# An antibody Fv against a Veillonella HxlR-type protein

The binder covers a surface made of an arginine-rich helix, a pair of strands and a proline-rich loop. The target is an HTH hxlR-type domain-containing protein from Veillonella, possibly a single domain of it. All structures and binding effects here are model predictions, and experiments might show otherwise.

Target: MSTETKSVKHKKEKPTPCPSTICPVSVTLEIISGKWKGIILYHLFSGNKRFSELKALIEGVTHRSLTLQLRELEEDGIITRTVFPVIPPHVEYALSPLGRTMEPIINAMYDWGVAYSKLDIKETQNSVSN

Starting Fv: VH: EVKLLESGPGLVQPSQTLSLTCTVSGFSLTEHEVSWVRQPPGKGLEWIAAIYDDGDKDYNSALKSRLSINRDTSKSQVFLKMNSLQTEDTAIYFCTREEFQEGLDYWGPGTMVTVSS VL: DIQMTQSPPSLSASLGDKVTITCQASQDIKIDLAWYQQKPGKAPRQLIRYALLLELGTPSRFSGSGSGRDFSFSISNVASEDIASYYCLQYRGLYTFGAGTKLEIK

Folding the sequences together gives this model.
């Protein structure tokens, strides 16, 4: 009785269409947009970092690019800065509570990237043509 | 040790182009930003232009149409040009090093530029 | 562009006084503010970054505070070597200085 009735209610739901003006996926993409933002967030999940630590961890980033993307993440409420006026004085970047909630998104991007990098798409294409 | 030294013409006539050179030592232009700041006699400080470690540039909005900043990283030199000089452009011109988001930590001694006919 | 309103334009103090200078930004600049001292005939010297962090060699009688739009700079126990002009600088947007404050000793 309840199983067959629940089967009717168990039918697969179609995905919700994106709104015609702004898709929620686009909102997320804009938050992590830019060459370095996803990578910055990835490194902050393991703990707070100073600017110099982030710069050393992210190969190829310039001081200007890192600064600008940290500012954008701060403006979007994803990271915070904490000033430590003690000896030695320094500043650390940290994920905000909101920024922490992006961890599953960034981890999924990482895992997909690893899997994609292992694909031999070029060799598969050559095998088919041969 | 970090040093910056400005050089320029001293006296320039109105409508001409100012050319200033900042020679730096103790750091690489590919790792630090350099800015120009001016100060008219008896007045305050005015930031006018920057060139960043990646070669990008910014200009003071009110002066942008008359300014050009460039560099030669192999010679450790930063160049500022300002067109269409007026007497109001008379000032001491400083070059400064900055860490973006940390302010202007080293300053040259400045060079006086007088715009007079 | 971000405007910086600095006050007062001048101060007169006795040795040992505490003085306070303020800067107000036209928009939120977080903590991206520095304070400079310029002695007559010299280039400016950065005293404070991030609104409150003293630069190496800045005496502890200097202090800064504030965030967002409202910032203060104080000198406790004013000394004769503190005769100078003082400027704030915001470095969140295109850099803009406050108009400056001239400190004189009575």

Numbering is sequential along each chain. Binder residues are marked heavy or light, and all others belong to the target. Initially, heavy CDR-H2 surrounds Arg64, light CDR-L1 and CDR-L3 meet Arg71, Glu74, Glu75 and Arg81, and light CDR-L2 lies against Val83, Val91 and the loop between them. Each step is compared with the baseline, the best design so far.

## Step 1

Mutating heavy Asp56 to Asn and light Asp32 to Asn is predicted to impair binding severely. These aspartates form salt bridges with Arg64 and Arg81, respectively, and the variant has no reliable pose. Asparagine keeps their shape without their charge, which suggests that at least one bridge matters. The baseline stays.

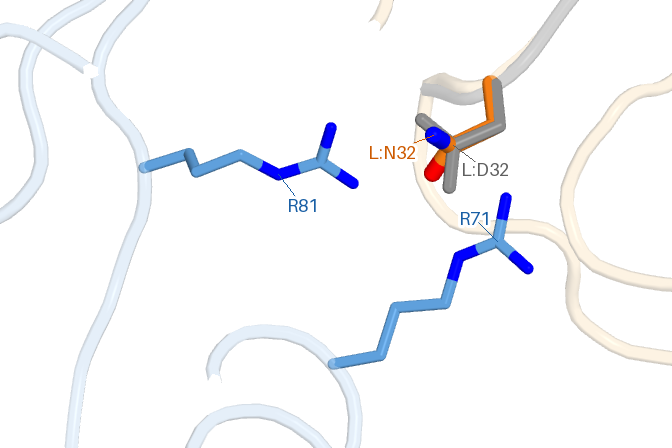
Light Asp32 to Asn near Arg71 and Arg81, overlaid on the earlier pose, with the old side chain gray, the new one orange and target residues blue. Throughout, dashed lines are the polar contacts of just the one model drawn; the text goes by what most predictions agree on, which may be fewer bonds.

## Step 2

Heavy Tyr52 to Ser with heavy Asp56 to Met leaves predicted binding about the same. Both CDR-H2 positions still rest against Arg64, although the salt bridge from heavy Asp56 is gone. That bridge seems dispensable here, perhaps helped by new hydrogen bonds from heavy Asp54 to Thr62 and heavy Gln101 to His63. Neither mutation is kept.

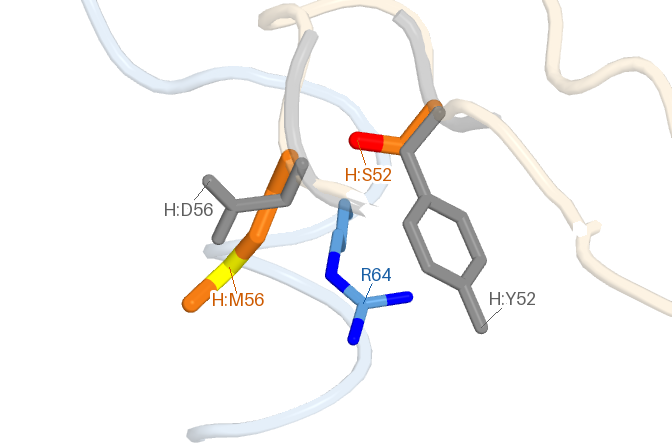
Heavy Tyr52 to Ser and Asp56 to Met beside Arg64.

## Step 3

Together, light Ile31 to Tyr and light Asp32 to Asn are predicted to impair binding greatly. In the baseline, these CDR-L1 neighbors hold Arg81 through packing and a salt bridge. The variant adds bulk, removes the charge and cannot be placed with confidence, so it is dropped.

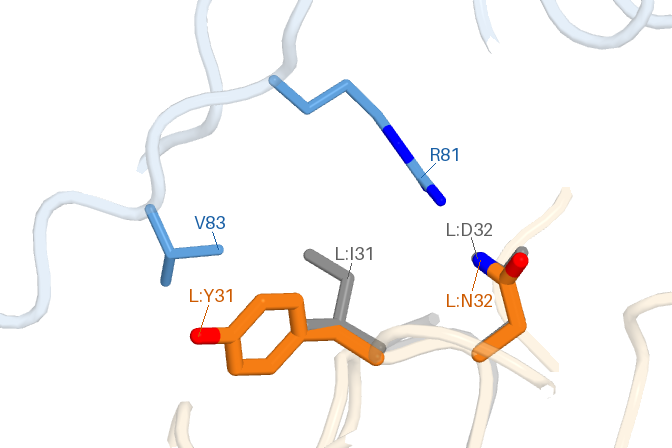
Light Ile31 to Tyr and Asp32 to Asn near Arg81 and Val83, overlaid on the earlier pose.

## Step 4

Heavy Asp58 to Asn, heavy Glu98 to Leu and light Leu52 to Ile are predicted to improve binding greatly. Heavy Asn58 gives up a salt bridge to Arg64, light Ile52 keeps Val83 but loses Pro85, and heavy position 98 has no steady contact before or after.

The gains lie in CDR-H3, where heavy Glu102 now pairs with Arg50 and hydrogen-bonds to the Ser52 backbone, and heavy Gln101 trades Thr67 for Phe51. Heavy Leu98 may reshape this loop, but its effect is not isolated. All three mutations enter the baseline.

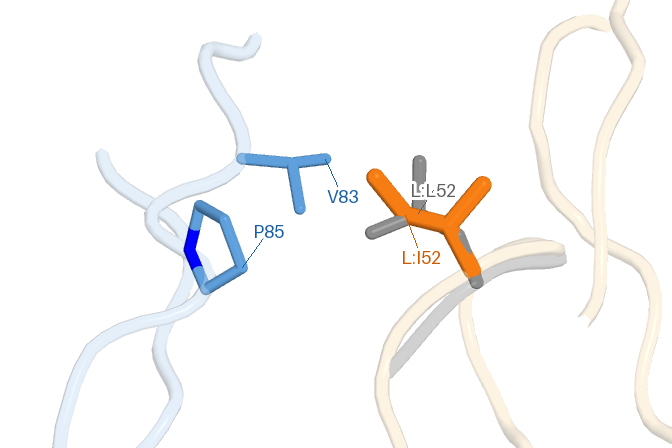
Light Leu52 to Ile beside Val83 and Pro85.

## Step 5

With light Asp32 to Tyr and light Tyr50 to Asn, the prediction is severely impaired binding. An aromatic ring replaces the acid paired with Arg81, while the CDR-L2 ring against Val91 gives way to a small amide. No dependable pose remains to separate their effects, and both are discarded.

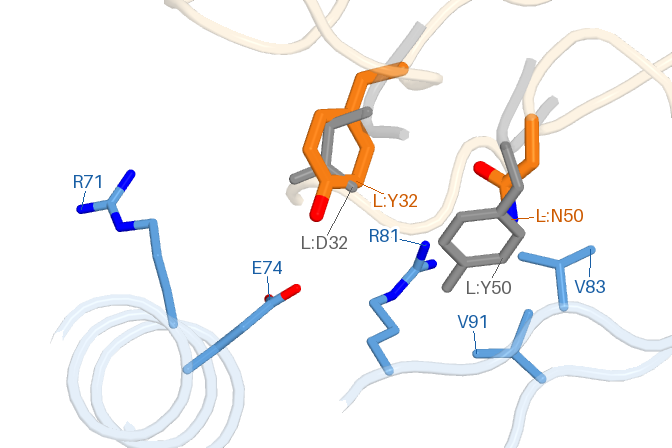
Light Asp32 to Tyr and Tyr50 to Asn with Arg71, Glu74, Arg81, Val83 and Val91.

## Step 6

Light Ile31 to Leu, light Asp32 to Gln and light Leu53 to Trp are predicted to impair binding sharply. The model finds no convincing pose. Glutamine cannot form the Arg81 salt bridge, and tryptophan may crowd the space where light Leu53 touches Val83, Pro85, Pro89 and His90. The baseline holds.

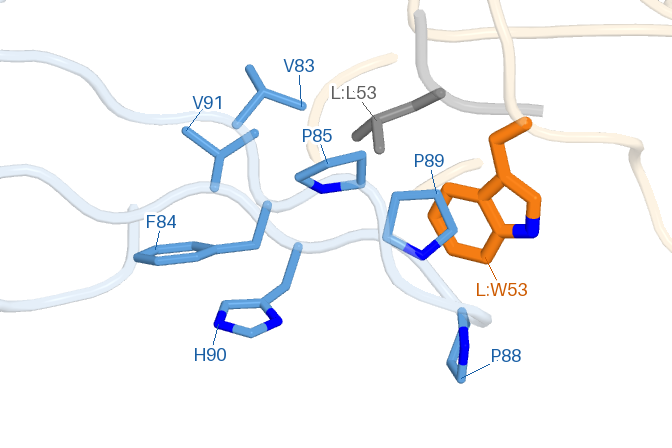
Light Leu53 to Trp among Val83, Phe84, Pro85, Pro88, Pro89, His90 and Val91.

## Step 7

Combining light Asp32 to Tyr with light Tyr91 to Trp is predicted to impair binding heavily. In the baseline, light Tyr91 of CDR-L3 only grazes Arg71. The variant has no trustworthy pose and is rejected, with the lost acid again a plausible cause alongside the added bulk.

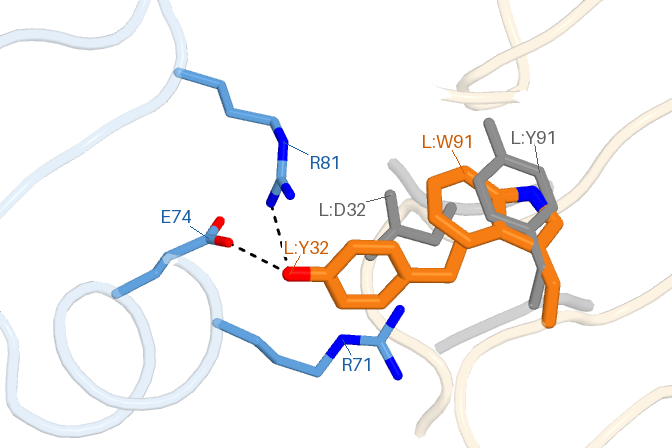
Light Asp32 to Tyr and Tyr91 to Trp near Arg71, Glu74 and Arg81.

## Step 8

Heavy Tyr52 to His and heavy Gln101 to Arg are predicted to impair binding. The histidine gains a hydrogen bond to Arg64. The arginine keeps Phe51 and His63 and adds Thr67, but loses the glutamine's hydrogen bond to Tyr93, while heavy Glu102 loses its bond to the Ser52 backbone. Positive charge may suit this basic surface poorly. Neither mutation carries forward.

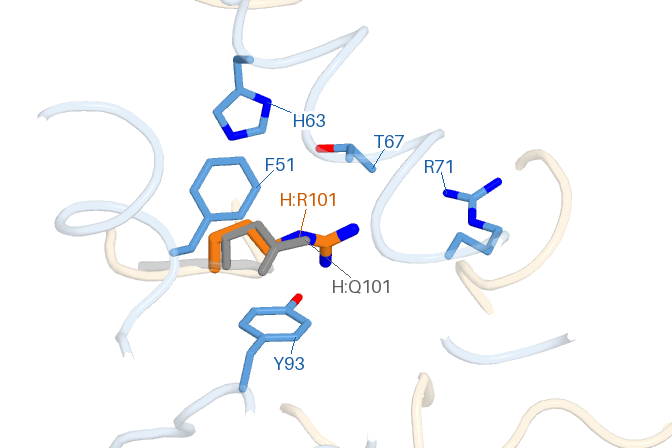
Heavy Gln101 to Arg with Phe51, His63, Thr67, Arg71 and Tyr93.

## Step 9

Impaired binding is predicted for light Ile31 to Glu with light Tyr50 to Glu. Both glutamates form salt bridges with Arg81, and light Glu50 still touches Val91. However, light Glu31 sits near the like-charged Glu74, and three acids now share one arginine. Repulsion may outweigh the new bridges. The baseline is unchanged.

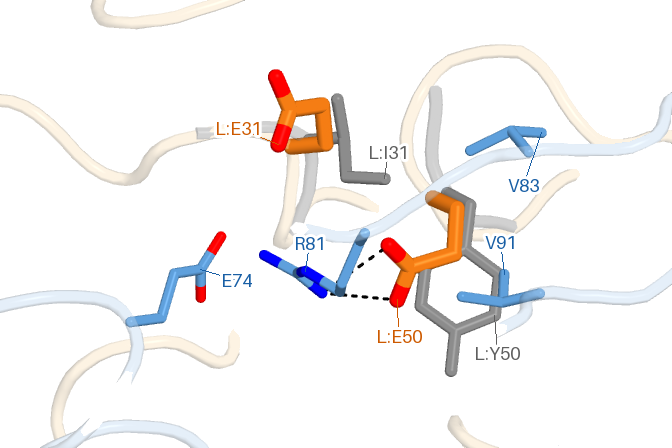
Light Ile31 to Glu and Tyr50 to Glu with Glu74, Arg81, Val83 and Val91.

## Step 10

Heavy Gln101 to Glu plus light Asp32 to Leu is predicted to impair binding. The glutamate preserves the contacts with Phe51, His63 and Tyr93. The leucine leans on Arg71 instead of bridging to Arg81, and light Arg92 loses its Glu74 salt bridge. The light-chain losses seem the likelier cause, and the pair is set aside.

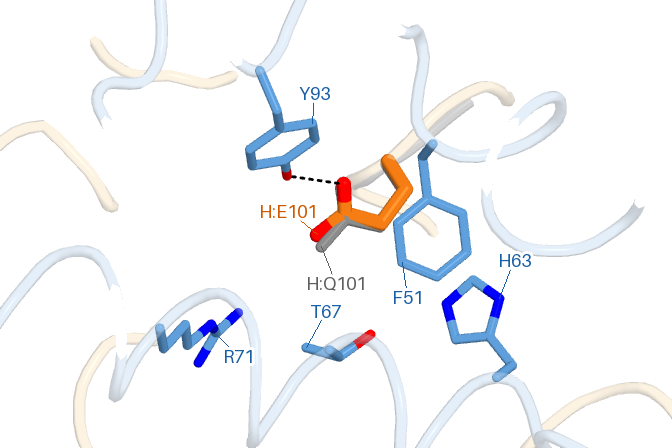
Heavy Gln101 to Glu with Phe51, His63, Thr67, Arg71 and Tyr93.

## Step 11

Heavy Gly103 to Glu and light Tyr50 to Asn are predicted to improve binding. Heavy position 103, in CDR-H3, makes no steady contact either way, and light Asn50 still touches Val91, so the contacts do not explain the gain. Both join the baseline. Since light Asn50 is tolerated here, light Tyr32 becomes the stronger suspect in step 5.

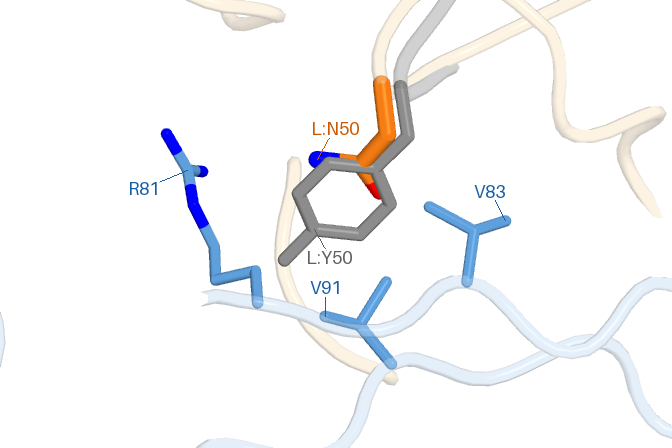
Light Tyr50 to Asn near Arg81, Val83 and Val91.

## Step 12

Heavy Glu102 to Gln, light Asp32 to Glu and light Leu53 to Ser are predicted to impair binding greatly. Heavy Gln102 loses the Arg50 salt bridge and the bonds to the Phe51 and Ser52 backbones, and light Ser53 gives up the leucine's packing. Light Glu32 bridges to both Arg71 and Arg81, but light Arg92 loses its backbone bond to Arg71, perhaps displaced by the longer acid. None is kept.

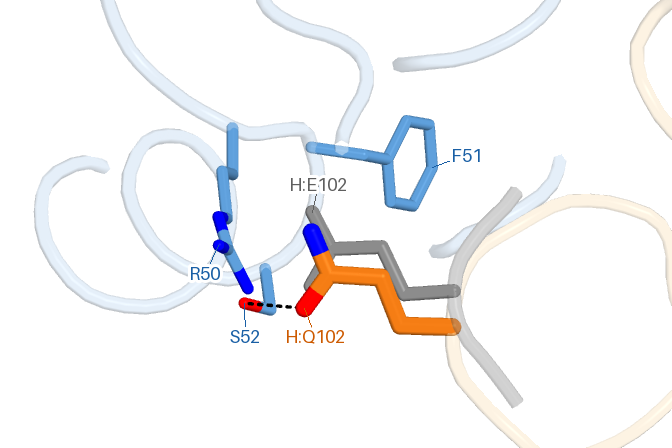
Heavy Glu102 to Gln beside Arg50, Phe51 and Ser52.

## Step 13

The prediction for heavy Glu99 to Arg, light Asp32 to Glu and light Ile52 to Val is greatly impaired binding. These mutations reverse a charge at the edge of His63, lengthen the acid at Arg81 and shorten the side chain on Val83. With no reliable pose the cause is uncertain, though light Glu32 is shared with step 12. The baseline stays.

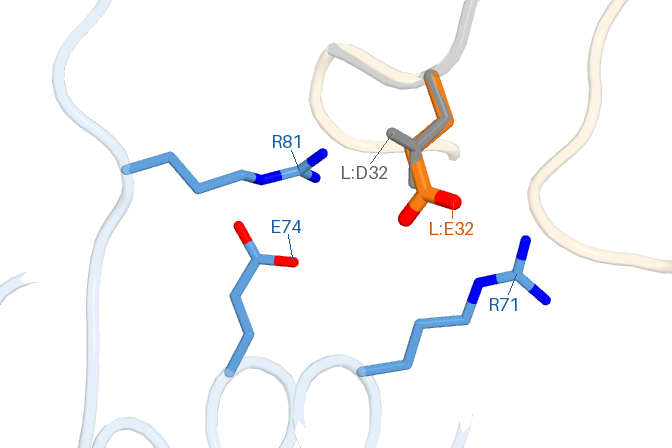
Light Asp32 to Glu near Arg71, Glu74 and Arg81, overlaid on the earlier pose.

## Step 14

Heavy Asn58 to Asp and light Leu53 to Gly are predicted to improve binding. The aspartate restores the original Arg64 salt bridge. The glycine only brushes Val83 and Pro89, while light framework residue Arg49 now reaches Pro89 and heavy Asp54 hydrogen-bonds to Thr62. Removing the side chain may let the loop settle closer, though the restored charge could also explain the gain. Both are kept.

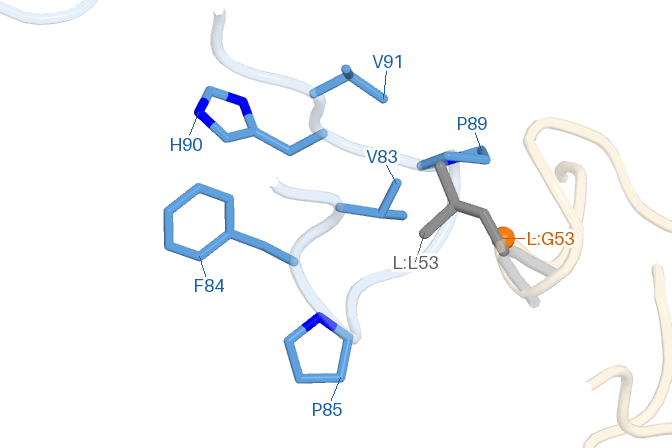
Light Leu53 to Gly among Val83, Phe84, Pro85, Pro89, His90 and Val91.

## The final design and what the target wants

The step 14 variant is the best overall, with a confidently modelled interface and predicted binding far better than at the start. It carries heavy Glu98 to Leu and Gly103 to Glu, and light Tyr50 to Asn, Leu52 to Ile and Leu53 to Gly.

Final Fv: VH: EVKLLESGPGLVQPSQTLSLTCTVSGFSLTEHEVSWVRQPPGKGLEWIAAIYDDGDKDYNSALKSRLSINRDTSKSQVFLKMNSLQTEDTAIYFCTRLEFQEELDYWGPGTMVTVSS VL: DIQMTQSPPSLSASLGDKVTITCQASQDIKIDLAWYQQKPGKAPRQLIRNAIGLELGTPSRFSGSGSGRDFSFSISNVASEDIASYYCLQYRGLYTFGAGTKLEIK

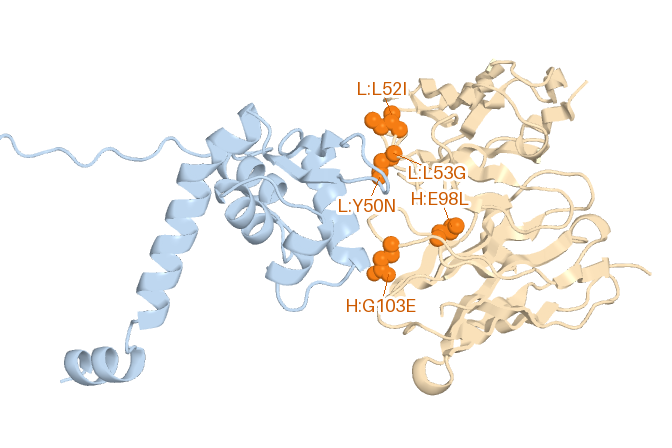
The final complex, with the target pale blue, the binder pale orange and side chains that differ from the start as orange spheres.

The predictions favor well-placed acids facing the target's arginines. Light Asp32 at Arg81 is the clearest case: every variant replacing it fares worse, even with glutamate, although it is never mutated alone. Heavy Glu102 suits Arg50 and the adjacent backbone. The CDR-H2 aspartates hold Thr62, His63 and Arg64, though the bridges from heavy Asp56 and Asp58 each appear expendable in some combinations.

Elsewhere, the favored design places light Arg92 against Glu74 and Glu75, heavy Gln101 on Phe51, and aliphatic light Ile31 and Ile52 on Arg81 and Val83. Small residues can serve at light positions 50 and 53. The predictions argue against crowding more acids around Arg81, adding large aromatics to the light-chain interface, or putting arginines into CDR-H3, though each warning rests on combined mutations.